# Side-chain replacements in a minibinder against a ribonuclease P protein

The target is the ribonuclease P protein component from Candidatus Shapirobacteria.

Target sequence: MLKKINRISREVEIKEVLKDGRYLHDEFWMRKWINLPPRPAGEASLFDKRDTVRKFLVIVSKKVAKLAVDRNRMKRLAYEVIRKNLEKLPEGIRMVLVIKKPYEKIGNEIISGL

Starting binder: DEEEDEDEDERELRIVAMFLVHYFKDNGISMEEAIELLRDFAAGDPPGITEALVRRVEREIRKYEEERQ

This is the structural model for those sequences.
Amino acid sequence: MLKKINRISREVEIKEVLKDGRYLHDEFWMRKWINLPPRPAGEASLFDKRDTVRKFLVIVSKKVAKLAVDRNRMKRLAYEVIRKNLEKLPEGIRMVLVIKKPYEKIGNEIISGL
Amino acid sequence: DEEEDEDEDERELRIVAMFLVHYFKDNGISMEEAIELLRDFAAGDPPGITEALVRRVEREIRKYEEERQ
């Protein structure tokens, strides 16, 4: 399961991704994402790690599945794909992924092109 | 279903609403057209979800327009 440090929790971050993010969708999901720029090395502080932390938010609405257990299962599957590939993803990425249709399995397509 | 679950459901509804508002604006979809799409998106949901979603999206559209001024 993806750790909480790698999940978007702050309202400002959510709004920034939704406002400025690039958009992609397919049959099963839609996503927006941004890549936060790293700080220049000369201005870098102990906060470089914070700017490079990858963060994600997965939303599964009731339109997709009426039972919370089913929505939570789909969230966990998507977060697991992200977790297994976390080190391959751009540093400082922020992504909001909204699931549109139910699935039993989901693969690396949700992070393709990142 | 606990009241704490209701708070999380409200937050998720707001985030979906914000996502859709930005999608609509980025694609030049009018408010009237957006409301129609939202009602279709919420079709088949438990009673009250459609009204809550529409109300939330209208609130987010107003905030979006105010932030752009």

Every structure and binding outcome here is a computed prediction, not a measurement.

## Design 1: Glu12Met

Glu12, in the binder's first helix, rests on target Ile59 and forms a salt bridge with target Lys75. With methionine, predicted binding is sharply reduced. No reliable pose emerges, probably because methionine can pack but cannot pair with lysine.

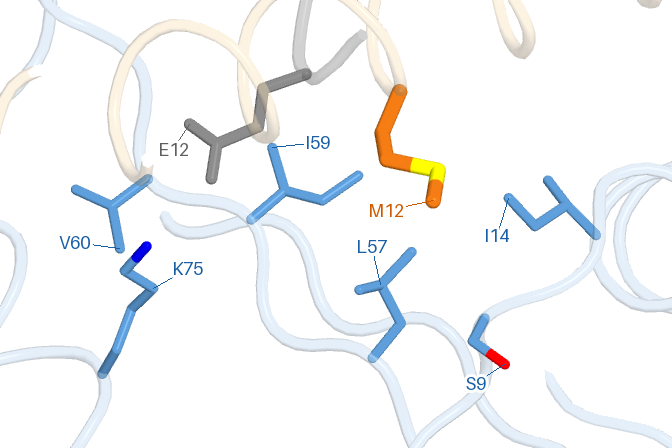
Glu12Met near target Ile59 and Lys75, with the old side chain gray, the new one orange and target residues blue. In every panel, a dashed line is a polar contact in that particular model; the text follows the consensus of the predictions, so the two can differ.

## Design 2: Phe41Asn

Phe41, in the second helix, leans on target Lys63 and hydrogen-bonds to it through the backbone. The replacement is predicted to be very harmful, leaving the binder's placement uncertain. Asparagine retains the backbone, so the lost hydrophobic ring is the likelier cause.

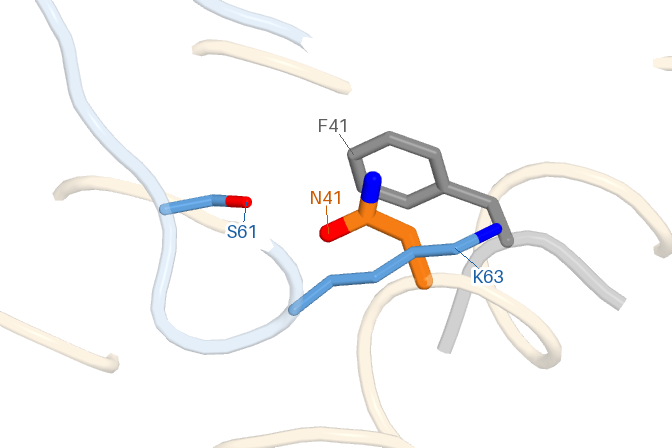
Phe41Asn overlaid on the earlier pose, near target Ser61 and Lys63.

## Design 3: Asp9Asn, Gly44Ala, Glu67Ile

First-helix Asp9 pairs with target Lys62, while loop Gly44 and third-helix Glu67 have no lasting target contacts. This design badly underperforms in silico and docks unconvincingly. A lost charge or a stiffer loop could be responsible, but the effects cannot be separated.

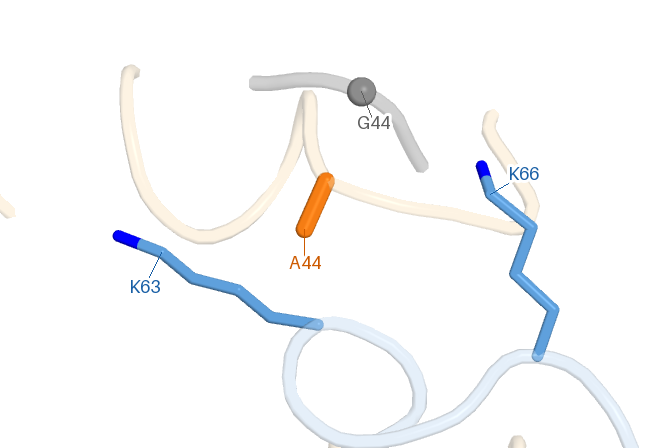
Gly44Ala overlaid on the earlier pose, near target Lys63 and Lys66.

## Design 4: Phe19Pro

From the first helix, Phe19 nestles among target Leu18, Tyr23, Met30, Arg31, Lys32, Val96 and Val98. The predicted effect is negative, with no dependable pose. Proline probably both empties this pocket and distorts the helix.

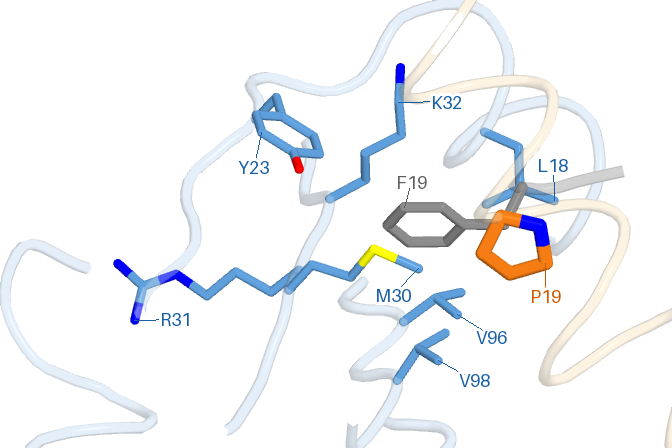
Phe19Pro overlaid on the earlier pose, among target Leu18, Met30 and Val96.

## Design 5: Arg11Gln

Arg11, in the first helix, hydrogen-bonds to the backbone of target Ser9. Predicted binding is reduced and the complex is poorly defined. Glutamine can donate hydrogen bonds, but may lack the necessary reach or charge.

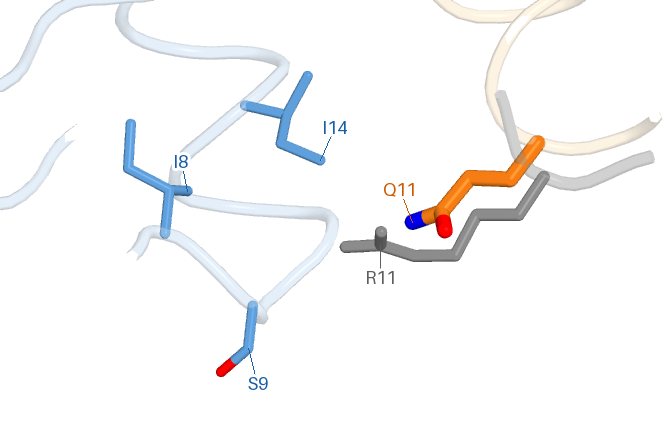
Arg11Gln beside target Ile8, Ser9 and Ile14.

## Design 6: Ile15Val, Leu20Phe, Asp26Phe

Along the first helix, Ile15 touches target Ile14 and Ile59, Leu20 meets target Met30, and Asp26 pairs with target Lys32. Together the replacements are predicted to be very harmful. Disturbed packing is plausible, though there is no trustworthy pose to inspect.

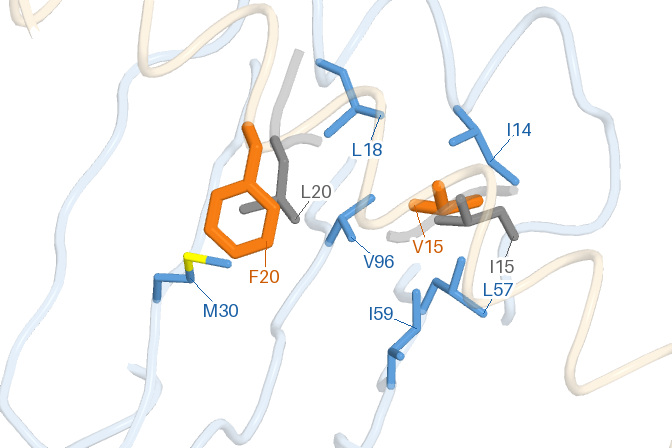
Ile15Val and Leu20Phe near target Ile14, Met30 and Ile59.

## Design 7: Asp26Gln

Here only Asp26, the partner of target Lys32, changes. Predicted binding is essentially unchanged, and the starting binder remains the best design so far. Glutamine hydrogen-bonds to the same lysine, suggesting that a neutral polar partner suffices.

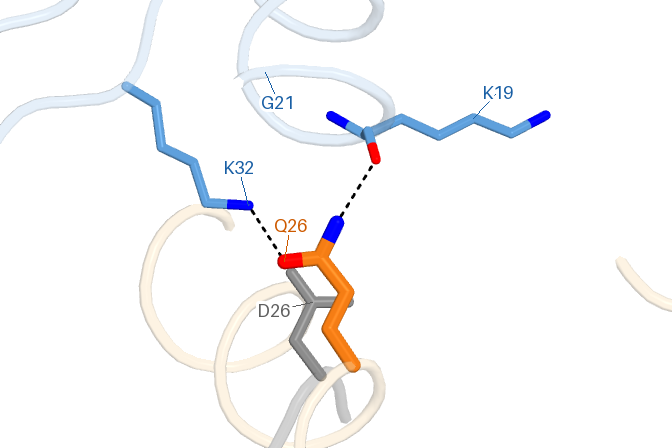
Asp26Gln beside target Lys19 and Lys32.

## Design 8: His22Phe

His22, in the first helix, lies against target Leu18 and Lys19. The phenylalanine version outperforms the start in silico and becomes the best design so far.

The ring keeps both neighbors, but the pose shifts: binder Val16 now reaches target Ile59 and Val98, and binder Phe41 loses its backbone hydrogen bond to target Lys63. A less polar ring probably better suits the leucine and the lysine's hydrocarbon stem.

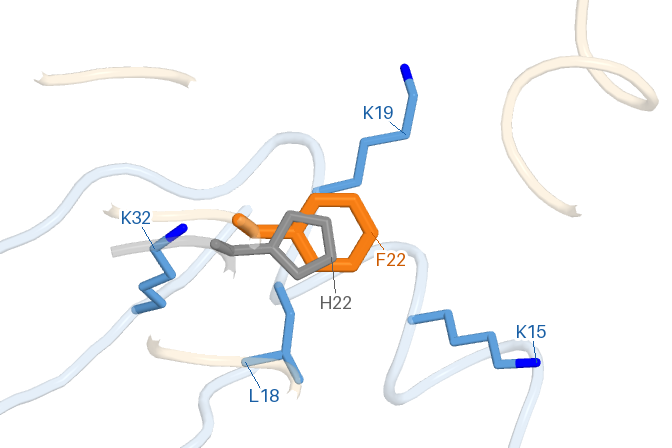
His22Phe near target Lys15, Leu18 and Lys19.

## Design 9: Asp9Glu, Tyr23Thr, Gly28His

Asp9 now pairs with target Arg71. Binder Tyr23, in the first helix, touches the target's own Tyr23, and loop Gly28 has no stable partner. Predicted binding is improved, and all three replacements are carried forward.

The longer Glu9 bridges both target Lys62 and Arg71, Thr23 and His28 both meet target Tyr23, and binder Phe22 picks up target Lys15, although binder Ile15 leaves target Leu57. The added charge pairing and packing may each contribute.

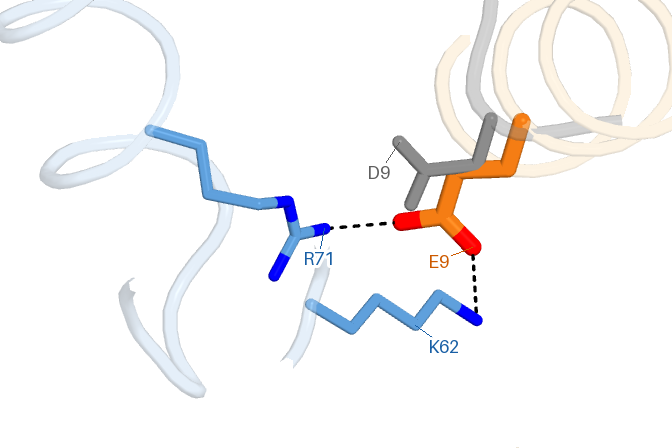
Asp9Glu with target Lys62 and Arg71.

## Design 10: Phe41Ile

Phe41 now covers target Ile59, Val60, Ser61 and Val98, with backbone hydrogen bonds to target Ser61 and Lys62. Isoleucine is predicted to be harmless but is not adopted. It keeps only the Ser61 contacts, so a smaller hydrophobic residue seems adequate in this setting.

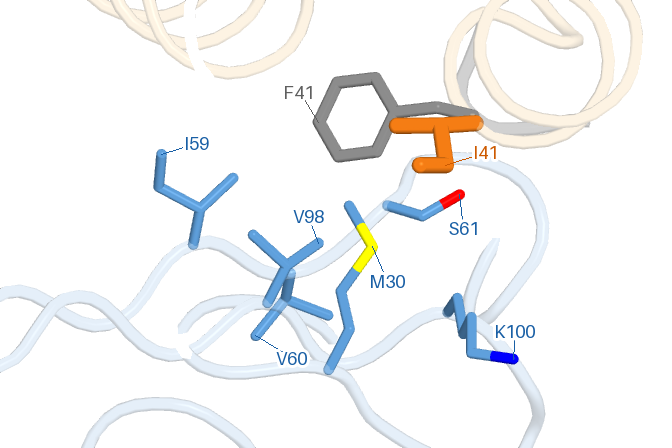
Phe41Ile near target Ile59, Ser61 and Val98.

## Design 11: Glu9Ala, Glu12Asp, Phe19Leu

Glu9 pairs with target Lys62 and Arg71, Glu12 with target Lys75, and Phe19 fills its pocket. The combination underperforms in silico. Asp12 preserves its contacts, but Ala9 loses both salt bridges and Leu19 no longer reaches target Tyr23, Arg31, Val96 or Val98. Either loss could explain the result.

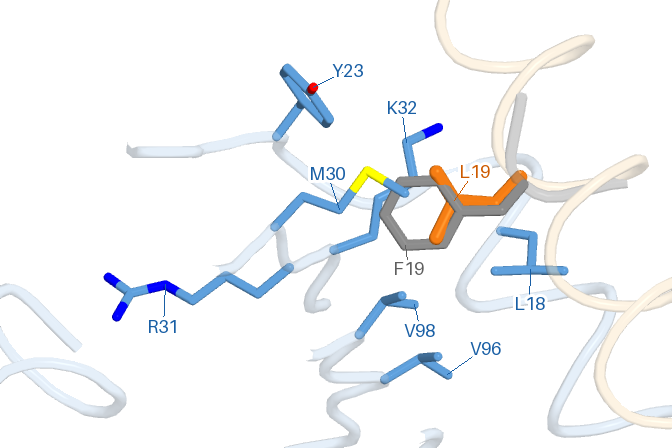
Phe19Leu among target Leu18, Met30, Val96 and Val98.

## Design 12: Thr23Trp

Binder Thr23 sits against target Tyr23. The predicted effect of tryptophan is strongly negative. It adds contacts with target His25 and Met30, yet binder Phe19 loses touch with target Tyr23. The indole may crowd a site that accommodates threonine or tyrosine.

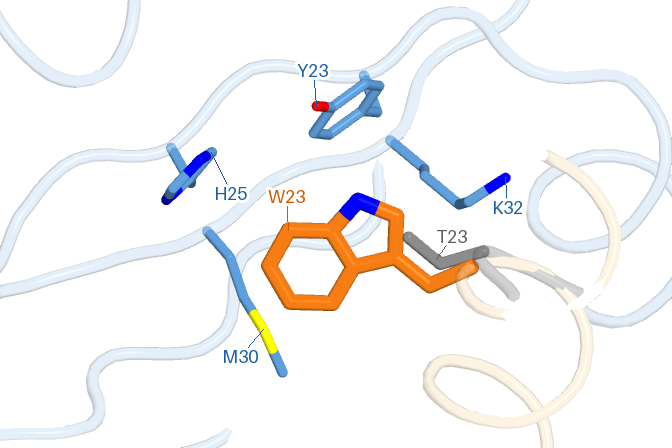
Thr23Trp near target Tyr23, His25 and Met30.

## Design 13: Arg11Ala, Phe19Met, Asp40Glu

Arg11 now pairs with target Glu11, Phe19 occupies its pocket, and second-helix Asp40 pairs with target Lys63. Predicted binding is reduced. Glu40 keeps its salt bridge, but Ala11 has no partner and Met19 misses target Tyr23, Val96 and Val98. Incomplete pocket filling is again a suspect, alongside the lost charge.

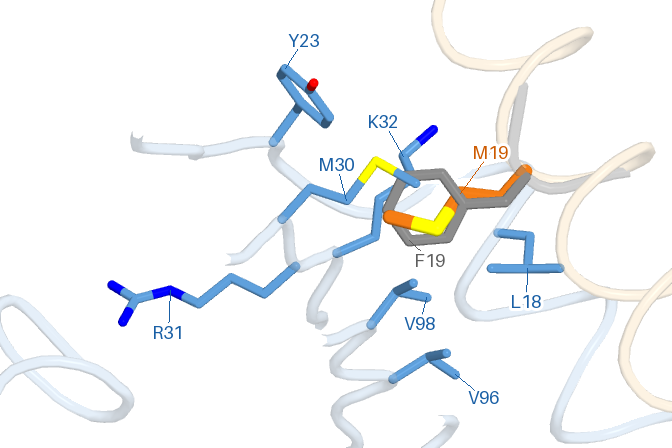
Phe19Met among target Leu18, Tyr23, Val96 and Val98.

## Design 14: Asp5Leu, Glu9Asp, Asp45Asn

First-helix Asp5 has no regular target contact, Glu9 bridges target Lys62 and Arg71, and loop Asp45 also pairs with that lysine. The predicted effect is neutral, and nothing is carried forward. Asp9 holds both bridges and Asn45 hydrogen-bonds to the lysine, suggesting that either acid can serve at position 9.

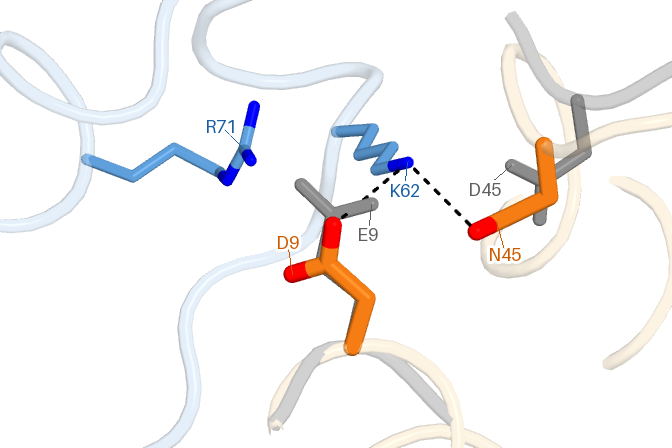
Glu9Asp and Asp45Asn with target Lys62 and Arg71.

## Design 15: Asp45Ile

Asp45 lies against target Lys62 and pairs with its charge. Isoleucine is predicted to be helpful, making this the best design so far.

Ile45 only grazes the lysine, which now hydrogen-bonds to the backbone of binder Gly44 instead of Phe41. Binder Phe22 loses target Lys15, and binder Asp26 its bridge to target Lys32. The loop may settle more favorably, but the contacts do not clearly explain the gain.

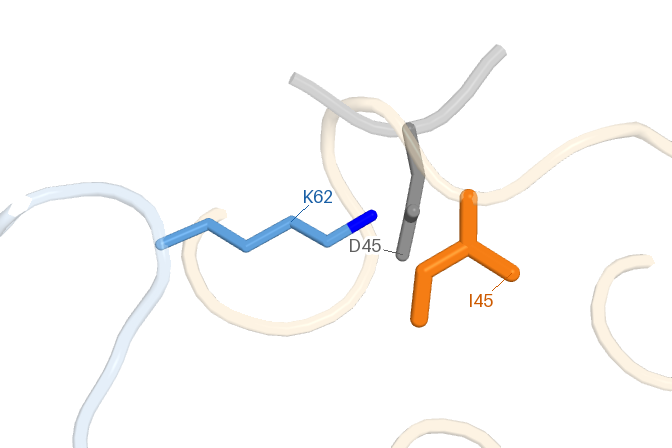
Asp45Ile beside target Lys62.

## Design 16: Arg11Tyr, Phe41Ile, Lys63Arg

Arg11 pairs with target Glu11, Phe41 touches target Ser61 and Val98, and the binder's third-helix Lys63 has no lasting target contact. This set underperforms in silico. Tyr11 merely brushes target Glu11 and Ile14, Ile41 meets target Ser61 and Lys100, and Arg63 stays unengaged. Since isoleucine is tolerated in design 10, the lost salt bridge is the leading suspect, although the neighboring loop now differs.

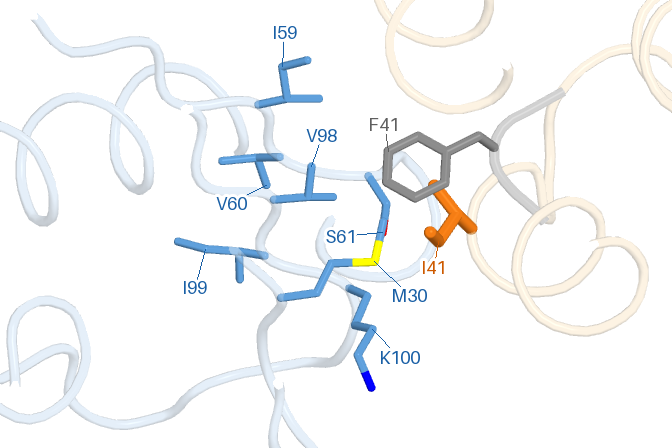
Phe41Ile near target Ser61, Val98 and Lys100.

## Design 17: Glu6Lys, Ile35Val, Ala43Glu

Glu6 and Ile35, in the first and second helices, have no persistent target contacts, and loop Ala43 skims target Lys62. Predicted binding is greatly reduced. Glu43 only brushes target Lys62 and Lys63, and binder Gly44 loses its hydrogen bond. The loop may be disturbed, but these small contact changes hardly explain so large a drop.

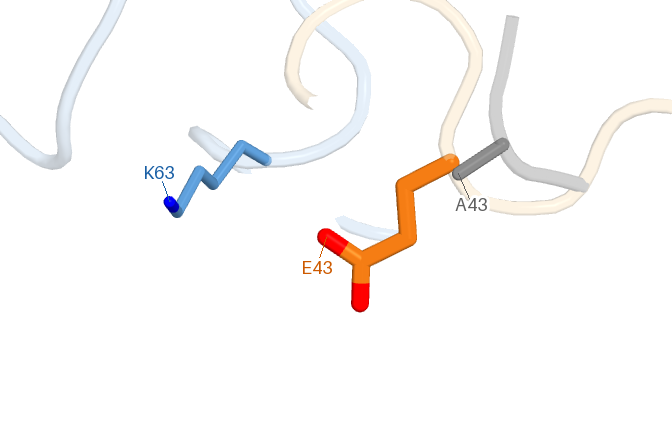
Ala43Glu beside target Lys63.

## Design 18: Phe41Tyr

Phe41 rests on target Ser61 and Val98. Adding a hydroxyl is predicted to be very harmful. Tyr41 keeps target Ser61 but trades Val98 for Ile59. Taken with the asparagine and isoleucine results, this suggests that the site tolerates polar groups poorly.

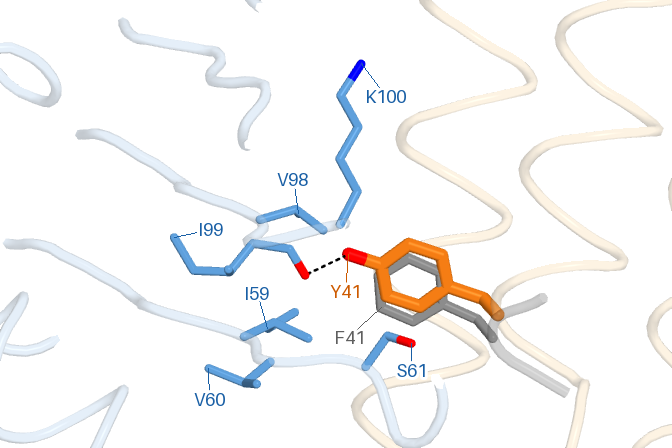
Phe41Tyr near target Ile59, Ser61 and Val98.

## Design 19: Ile15Asp

Ile15 sits among target Ile14, Leu57 and Ile59. The predicted effect is negative. Asp15 retains only target Ile14, and binder Arg11 loses its bridge to target Glu11. Placing a carboxylate against this hydrophobic patch is probably costly.

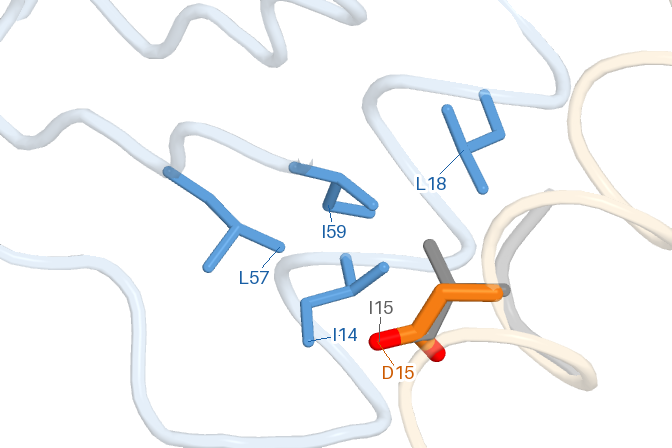
Ile15Asp among target Ile14, Leu57 and Ile59.

## The final design

Design 15 is the overall best and far outperforms the start in silico, with a confidently predicted interface. It carries Asp9Glu, His22Phe, Tyr23Thr, Gly28His and Asp45Ile.

Final binder: DEEEDEDEEERELRIVAMFLVFTFKDNHISMEEAIELLRDFAAGIPPGITEALVRRVEREIRKYEEERQ

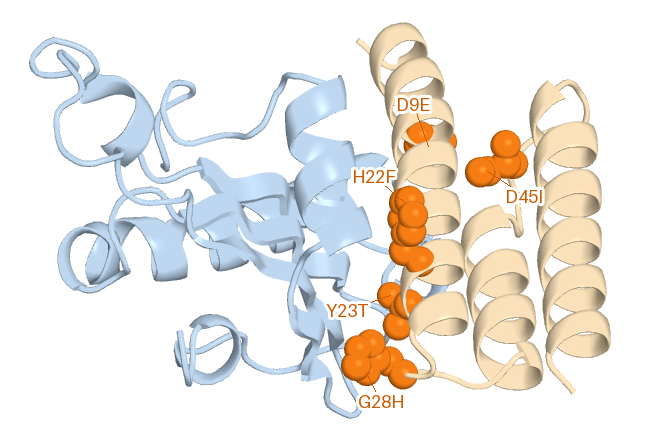
The final complex, with the target pale blue, the binder pale orange and side chains that differ from the start as orange spheres.

## What this target wants

The predictions favor a hydrophobic face on the binder's first helix: Ile15 against target Ile14, Leu57 and Ile59, Phe19 in the pocket around target Met30, Val96 and Val98, and Phe22 on target Leu18. On the second helix, position 41 does best with a nonpolar side chain.

Around this core, they favor complementary charges: an acid at binder position 9 for target Lys62 and Arg71, another at 12 for target Lys75, and arginine at 11 for target Glu11. Not every salt bridge appears necessary, since position 26 accepts glutamine and position 45 does better with isoleucine. Binder Thr23 and His28 seem to suit target Tyr23, though neither is tested alone.

The predictions argue against proline at 19 and probably smaller hydrophobic residues there too. They also disfavor a negative charge at 15, polar groups at 41, tryptophan at 23, and removing the charge at 11 or 12.